Student: The target is NADH-quinone oxidoreductase subunit F from Eubacteriales, possibly a single domain of it: MRVTICIGSACHLKGSREIIQQLQELVTEHGLSEKVDLNGSFCSGNCVNGVCVTVDDKLYSLKPDDTKEFFEKEILGRL

The starting antibody Fv, numbered sequentially along each chain, is: VH: EVQLQQSGAELVRPGASVKLSCTTSGFTFTKLYIHWVKQRPEQGLEWIGRLDTRNGDTKYDPKFQGKATITVDTSSNTAYLHLSSLTSEDTAVYYCDGRVRRWAKPYWGPGTSVTVSS VL: DIVMTQSPSSLTVTTGEKVTMTCKSSQSLYDEDYEDFPPTWYQQKPGQSPKLLIYWEIIRASGVPDRFTGSGSGTDFTLSISGVQAEDLAVYYCQNSNNDQSTFGAGTKLELK

Backbone model:
């Protein structure tokens, strides 16, 4: 499973660093480091309402406070 | 995930040339940068140069100009490192490192050992 | 040309200690045009190939223990190991991630007492 988080300057202001840190912790806690490939991607202008995150090419928009629920639903629940 | 395979170890004589290969899979080849890195025994890592697979453009560290030439075969998803006029200073492990354009994560090959011996 | 300067050149510590090593770039690695090149960190154990530890300053690679932490600002970057283990004996390299001119630091050698 490939998870890509926008790391461009605009997404940095929207909290991409905090989202990455939370996802790293959650992936580690669930023993998923070999199944989930976290990557950063520079912004291409698609980040309108939050931080752009893709899971196997499905696009989502996230805020830091939504990260745990997103992980449980869209990462863990799709494994 | 981007995977890189490198050619086998080379034992060559001084003054000869060698051609090392780096074959990629797991992503669209024309969206990669392929970097080459040298490490002599018990030494640090040295960047040699990179290939932009989209257009074939190359860049080199000045100290490797005239020594190293990077080429590409898009049909086989393979980049090549050519080393010429080999000396004992060229004895090293040579790594390729793939980077998807606009992604942060590098993907390294296993390295190819080159030994220049008389 | 961006020079990556690592310090110290070597460290000697005991297991369980916290270790901190630094990497300084000659220029900012944060581009105002959204093409940031934050450092990448590698671990190389004796007789082995380099292993990716941290990329984009803070992202741990797969299989890397959470005792390894990357941080930094502007030109000053840090790799920390909380509670050093015997298997952490290695040389640690930082790298400028610029695709047009990538450069490596000279390394920090971690030794155990």
């Amino acid at each position: 499973m490939r998870v890509t988080i926008c790391i461009g300057s605009a997404c940095h202001l929207k909290g991409s660093r905090e989202i990455i840190q939370q996802l790293q912790e959650l992936v580690t806690e669930h023993g998923l480091s070999e199944k989930v490939d976290l990557n950063g991607s520079f912004c291409s202008g698609n980040c309108v309402n939050g931080v752009c995150v893709t899971v196997d090419d499905k696009l989502y928009s996230l805020k830091p406070d939504d990260t745990k629920e997103f992980f449980e639903k869209e990462i863990l629940g799709r494994l | 995930e981007v995977q890189l395979q490198q050619s086998g170890a080379e034992l060559v004589r001084p003054g000869a040339s060698v051609k090392l290969s780096c074959t990629t899979s797991g992503f669209t080849f024309t969206k990669l940068y392929i970097h080459w890195v040298k490490q002599r025994p018990e030494q640090g890592l040295e960047w040699i140069g990179r290939l932009d697979t989209r257009n074939g453009d190359t860049k080199y560290d000045p100290k490797f100009q005239g020594k190293a030439t990077i080429t590409v075969d898009t049909s086989s998803n393979t980049a090549y490192l050519h080393l010429s006029s080999l000396t004992s200073e060229d004895t090293a492990v040579y790594y390729c490192d793939g980077r998807v354009r606009r992604w942060a994560k590098p993907y390294w090959g296993p390295g190819t050992s080159v030994t220049v011996s008389s | 040309d961006i020079v990556m300067t690592q310090s110290p050149s070597s460290l000697t510590v005991t297991t369980g200690e916290k270790v901190t090593m630094t990497c300084k770039s000659s220029q900012s690695l944060y581009d105002e045009d959204y093409e940031d090149f934050p450092p990448t960190w590698y671990q190389q154990k004796p007789g082995q190939s380099p292993k990716l530890l941290i990329y984009w300053e803070i992202i741990r690679a797969s299989g890397v223990p959470d005792r390894f932490t990357g941080s930094g600002s502007g030109t000053d970057f840090t790799l920390s190991i909380s509670g050093v283990q015997a298997e952490d004996l290695a040389v640690y390299y930082c790298q400028n991630s610029n695709n047009d001119q990538s450069t490596f630091g000279a390394g920090t050698k971690l030794e155990l007492k």

Tutor: All structures and effects of sequence changes here are computed predictions, not measurements.

Student: Is the variant with VH Y107→H, VL I58→Y and VL S62→T a stronger binder than the starting design?

Tutor: No, it is predicted to be weaker, with no reliable pose. Originally, VH Y107 hydrogen-bonds to target D37, VL S62 to target S33 and E34, and VL I58 rests against helix residues R17, I20 and Q21. Tyrosine may be too bulky there, but any of the replacements could be responsible.

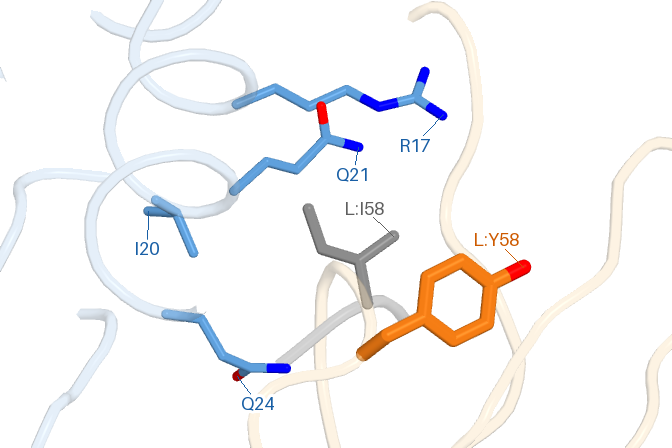
VL I58→Y beside target R17, I20, Q21 and Q24, with the old side chain gray, the new one orange and target residues blue. The close-ups each come from a single predicted structure, whose polar contacts are dashed; a bond that most other predictions lack is treated as absent in the text.

Student: Evaluate the effect of VH R102→F, VH K105→A and VL S62→K on affinity.

Tutor: There is no discernible predicted effect. VH 102 loses its backbone hydrogen bond to target F42, VH 105 its salt bridge to target D37, and VL 62 its hydrogen bonds. The pose shifts, and VL W56 gains packing against target H12 and R17, which may compensate. The starting design remains the current lead.

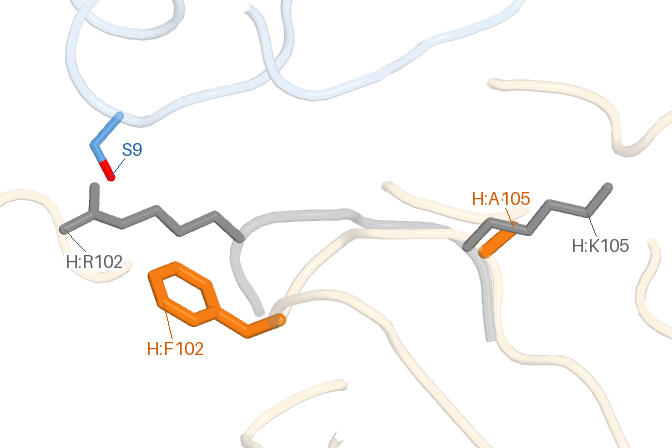
VH R102→F and K105→A with target S9, the old binder overlaid on the new pose.

Student: What do VH A104→H, VH Y107→L and VL E35→F do to affinity?

Tutor: Nothing meaningful; predicted affinity holds steady, so they are left behind. Hydrogen bonds from VH A104 to target G40 and VH Y107 to target D37 disappear, and none of the new residues makes lasting contact. The pose moves, and VL D66 bonds to target S33. Those CDR-H3 bonds seem replaceable.

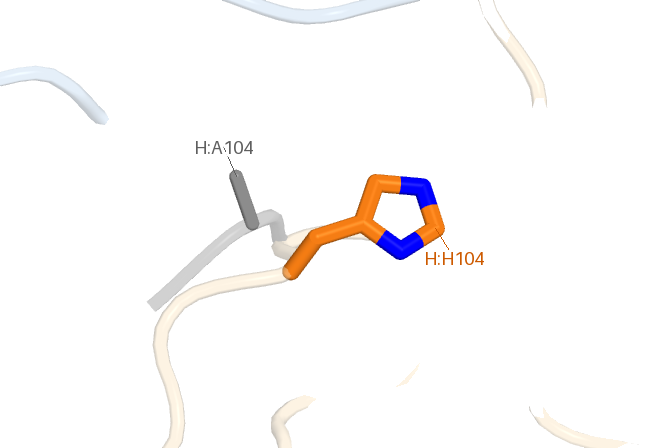
VH A104→H, with the old binder overlaid on the new pose.

Student: Do VH Y107→W, VL E35→K and VL S62→D leave binding unchanged?

Tutor: No, predicted binding goes down, and no dependable pose emerges. Aspartate at VL 62 would put negative charge near target E34, where serine formed a hydrogen bond. Repulsion is plausible, though the larger ring at VH 107 or the charge reversal at VL 35 could also matter.

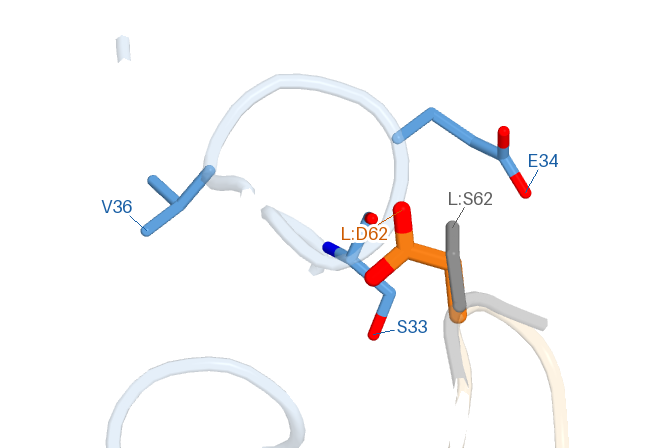
VL S62→D near target S33, E34 and V36, with the variant overlaid on the earlier pose.

Student: Is the variant with VL Y55→F and VL R60→Y stronger than the current lead?

Tutor: No, it is predicted to be equivalent, and the lead stays. Without its hydroxyl, VL 55 trades a hydrogen bond to the backbone of target L38 for packing on N39. VL 60 still bonds to target Q24, since that bond uses the binder's backbone.

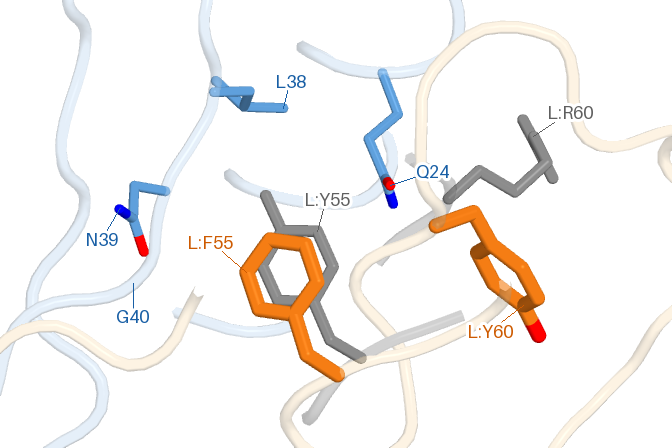
VL Y55→F and R60→Y with target Q24, L38, N39 and G40.

Student: Evaluate VL D36→G, VL S62→W and VL N99→L for the next step.

Tutor: Predicted affinity increases greatly, making this the current lead. VL W62 gives up serine's hydrogen bonds and packs against target E34 and D37. VL D66 gains bonds to target T28 and S33, while VL Y55 switches from the backbone of target L38 to that of G40. Neither VL G36 nor L99 holds a contact. The broad indole ring is a plausible contributor, although the other two could help indirectly.

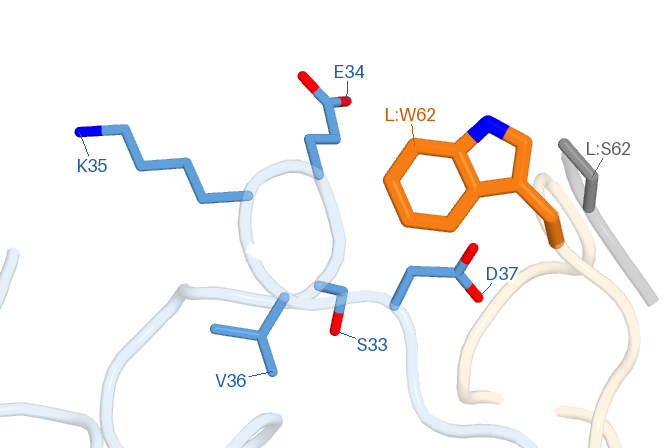
VL S62→W beside target S33 through D37, with the old binder overlaid on the new pose.

Student: What do VH R101→Y, VL Y30→Q and VL R60→T do to affinity?

Tutor: They are predicted to lower it. VH Y101 packs on target F42, which arginine only grazed, but VL Y34 loses its packing there. VL 30 loses its faint contact with target H12. VL T60 keeps the backbone bond to target Q24, yet VL D66 releases target T28. These losses apparently outweigh the gains.

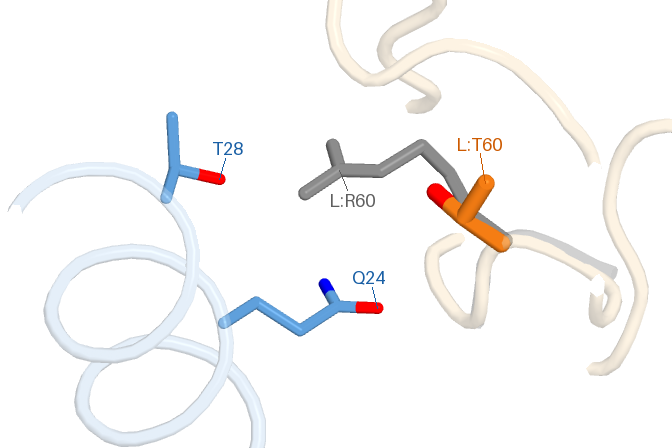
VL R60→T beside target Q24 and T28.

Student: Do VL F37→D, VL I58→V and VL W62→L leave binding unchanged?

Tutor: No, predicted binding drops sharply, leaving no trustworthy pose. Valine offers less surface to target R17 and I20, and leucine lacks the ring that covered target E34 and D37. VL F37 had no stable target contact, though it might support its loop.

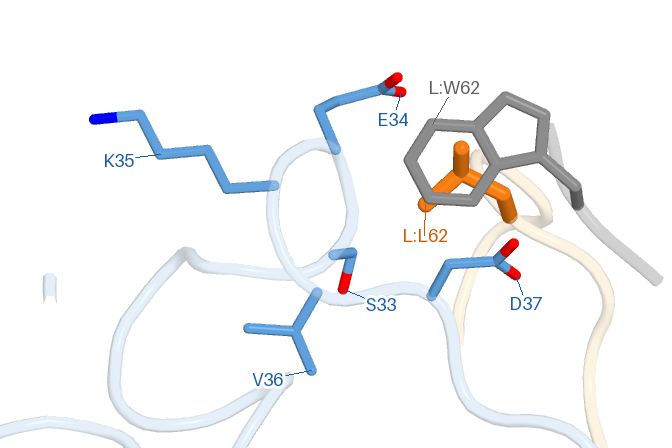
VL W62→L beside target S33 through D37.

Student: Is the variant with VH R102→P and VL E57→D a stronger binder?

Tutor: Yes, it is predicted to be stronger and becomes the current lead. The shorter VL D57 preserves the salt bridge to target R17. VH 102 loses its backbone bond to target F42, but VH R101 and W103 now pack on that ring, and VL Y30 packs on target H12. Proline restricts the backbone and may position its neighbors better, though this step cannot separate the two replacements.

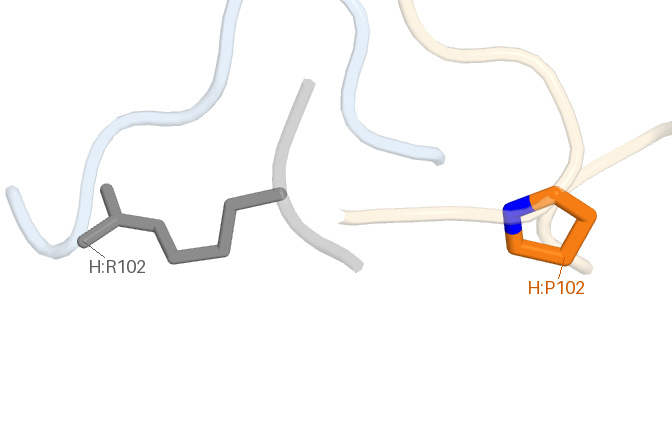
VH R102→P, with the old binder overlaid on the new pose.

Student: Evaluate the effect of VH W103→V, VL E35→L and VL W56→D.

Tutor: Predicted affinity decreases steeply. VL W56 spanned target I7, H12, R17 and I20, whereas aspartate reaches only I7, placing a charge against a hydrophobic residue. VH V103 merely brushes target G40 and F42, where tryptophan packed on I7 and F42. VL L35 makes only glancing contacts. Losing two large rings probably leaves the interface underfilled.

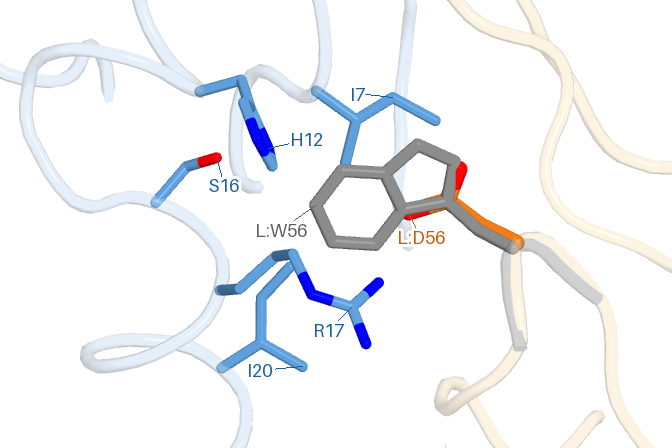
VL W56→D among target I7, H12, S16, R17 and I20.

Student: What do VH W103→Q, VL Y34→D and VL N98→D do to affinity?

Tutor: They are predicted to raise it, and all three enter the current lead. VH Q103 leaves target I7 but still packs on F42, so tryptophan is not required there. VL D34 only skims target H12, and VL D98 has no persistent contact. The gains appear elsewhere in CDR-L1: VL D31 and E32 form backbone bonds to target H12, and VL Y30 packs on target R17. The loop may be settling more favorably.

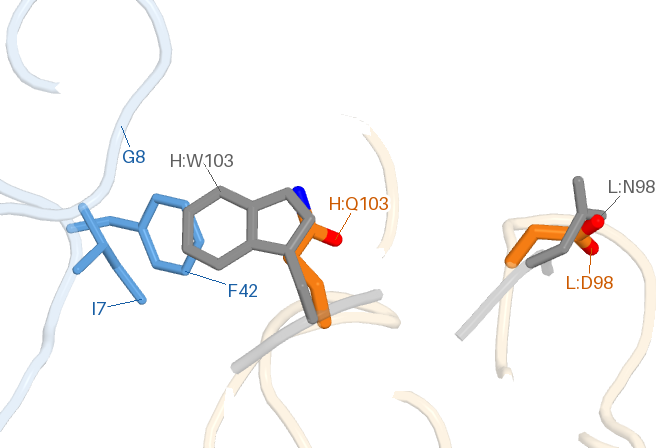
VH W103→Q and VL N98→D with target I7, G8 and F42.

Student: Do VL Y30→L, VL E35→P and VL W62→S leave binding unchanged?

Tutor: No, binding is expected to go down. VL L30 still packs on target R17 but loses tyrosine's hydrogen bond to it and the packing on H12. VL P35 stays against target S9 and H12 without glutamate's bond to S9. VL S62 bonds to target D37 but gives up the ring's packing. Each loss could contribute.

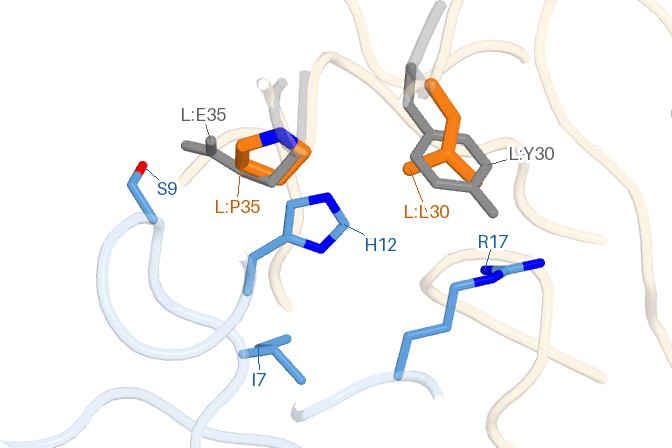
VL E35→P and Y30→L with target I7, S9, H12 and R17.

Student: Is the variant with VL D31→S, VL Y55→S and VL W56→A stronger?

Tutor: No, it is predicted to be far weaker, without a credible pose. Alanine cannot cover target I7, R17 and I20 as VL W56 did, and serine is probably too short for VL Y55's bond to target G40. VL D31 bonded to target H12 through its backbone, which serine retains, so the missing rings are the likelier cause.

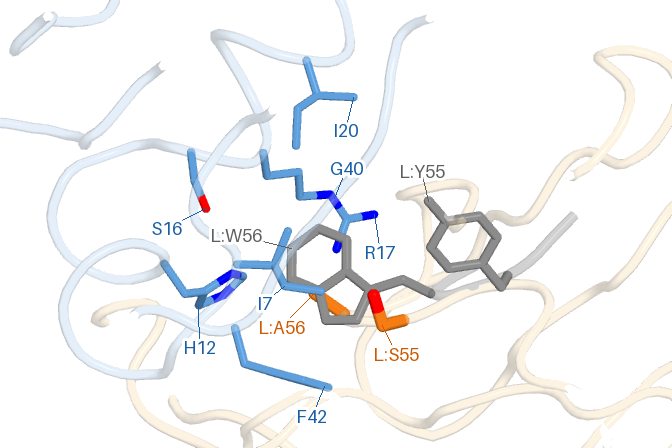
VL W56→A and Y55→S with target I7, H12, R17, I20 and G40.

Student: Evaluate VL Y30→T, VL R60→T and VL W62→H.

Tutor: Predicted affinity decreases substantially. VL T30 no longer holds target H12 or R17, and VL D31, E32 and E35 also let go of H12, suggesting that tyrosine anchors this loop. The smaller ring of VL H62 covers target D37 but not E34. VL T60 keeps the backbone bond to target Q24.

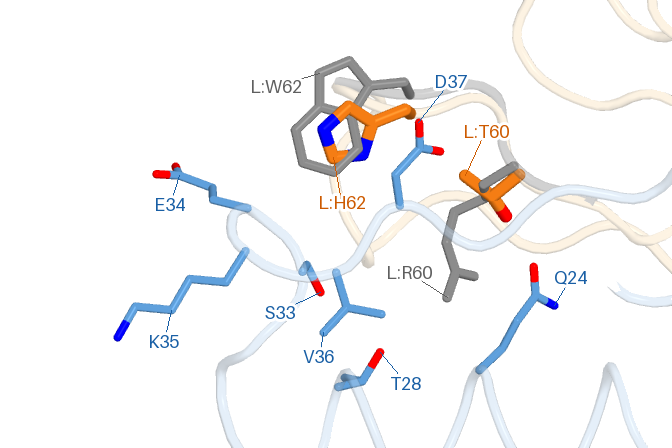
VL W62→H and R60→T with target Q24, T28 and S33 through D37.

Student: What do VL I58→L, VL I59→T and VL R60→I do to affinity?

Tutor: They are predicted to lower it severely, and the pose becomes uncertain. Both isoleucines packed on target I20. Leucine changes the branching, while threonine brings a hydroxyl to a hydrophobic contact. Isoleucine at VL 60 could in principle keep the backbone bond to target Q24, so disturbed packing is a reasonable guess.

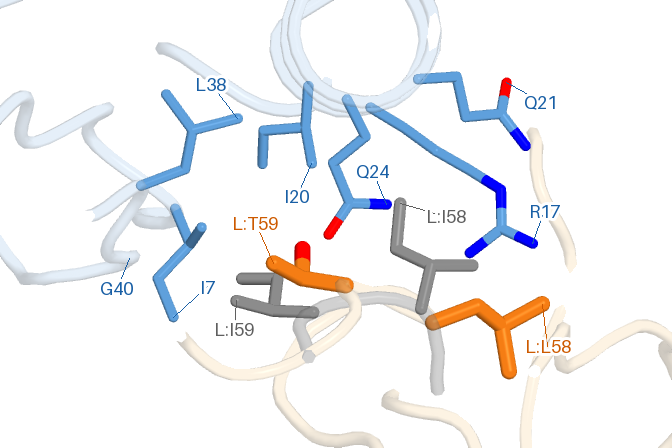
VL I59→T and I58→L near target R17, I20, Q21 and Q24, with the variant overlaid on the earlier pose.

Student: Which design comes out best overall?

Tutor: The one carrying VH R102→P and W103→Q with VL Y34→D, D36→G, E57→D, S62→W, N98→D and N99→L. It is predicted to bind far better than the start, with a confidently modelled interface: VH: EVQLQQSGAELVRPGASVKLSCTTSGFTFTKLYIHWVKQRPEQGLEWIGRLDTRNGDTKYDPKFQGKATITVDTSSNTAYLHLSSLTSEDTAVYYCDGRVRPQAKPYWGPGTSVTVSS VL: DIVMTQSPSSLTVTTGEKVTMTCKSSQSLYDEDDEGFPPTWYQQKPGQSPKLLIYWDIIRAWGVPDRFTGSGSGTDFTLSISGVQAEDLAVYYCQNSDLDQSTFGAGTKLELK

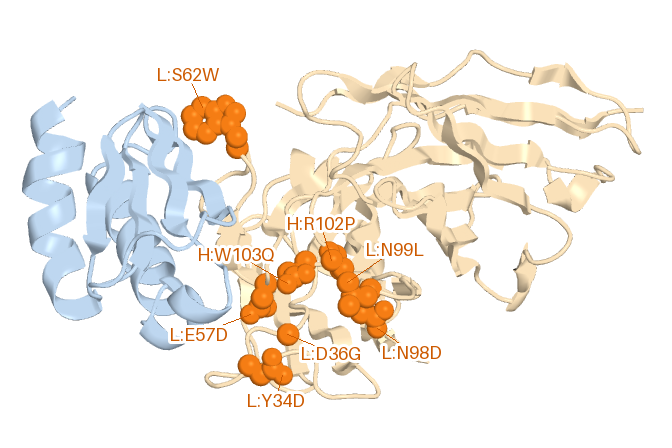
The final complex, with the target pale blue, the binder pale orange and side chains that differ from the start as orange spheres.

Student: What does this target want from a binder?

Tutor: The predictions favor an interface carried mainly by VL. In CDR-L2, they favor tryptophan at 56 over target I7, R17 and I20, an acid at 57 facing R17, isoleucines at 58 and 59 against the helix, and tryptophan at 62 over E34 and D37. VL 60 supplies a backbone bond to target Q24, and framework VL Y55 and D66 add bonds to target G40, T28 and S33.

In CDR-L1, they favor tyrosine at 30 against target H12 and R17, backbone bonds from 31 and 32 to H12, and glutamate at 35 bonding to S9. CDR-H3 seems more adaptable, with VH R101 and Q103 packing on target F42 around P102.

Because replacements came in groups, individual effects remain inferences. Still, the predictions argue against shrinking VL Y30, W56 or W62, or exchanging VL I58, even for valine or leucine.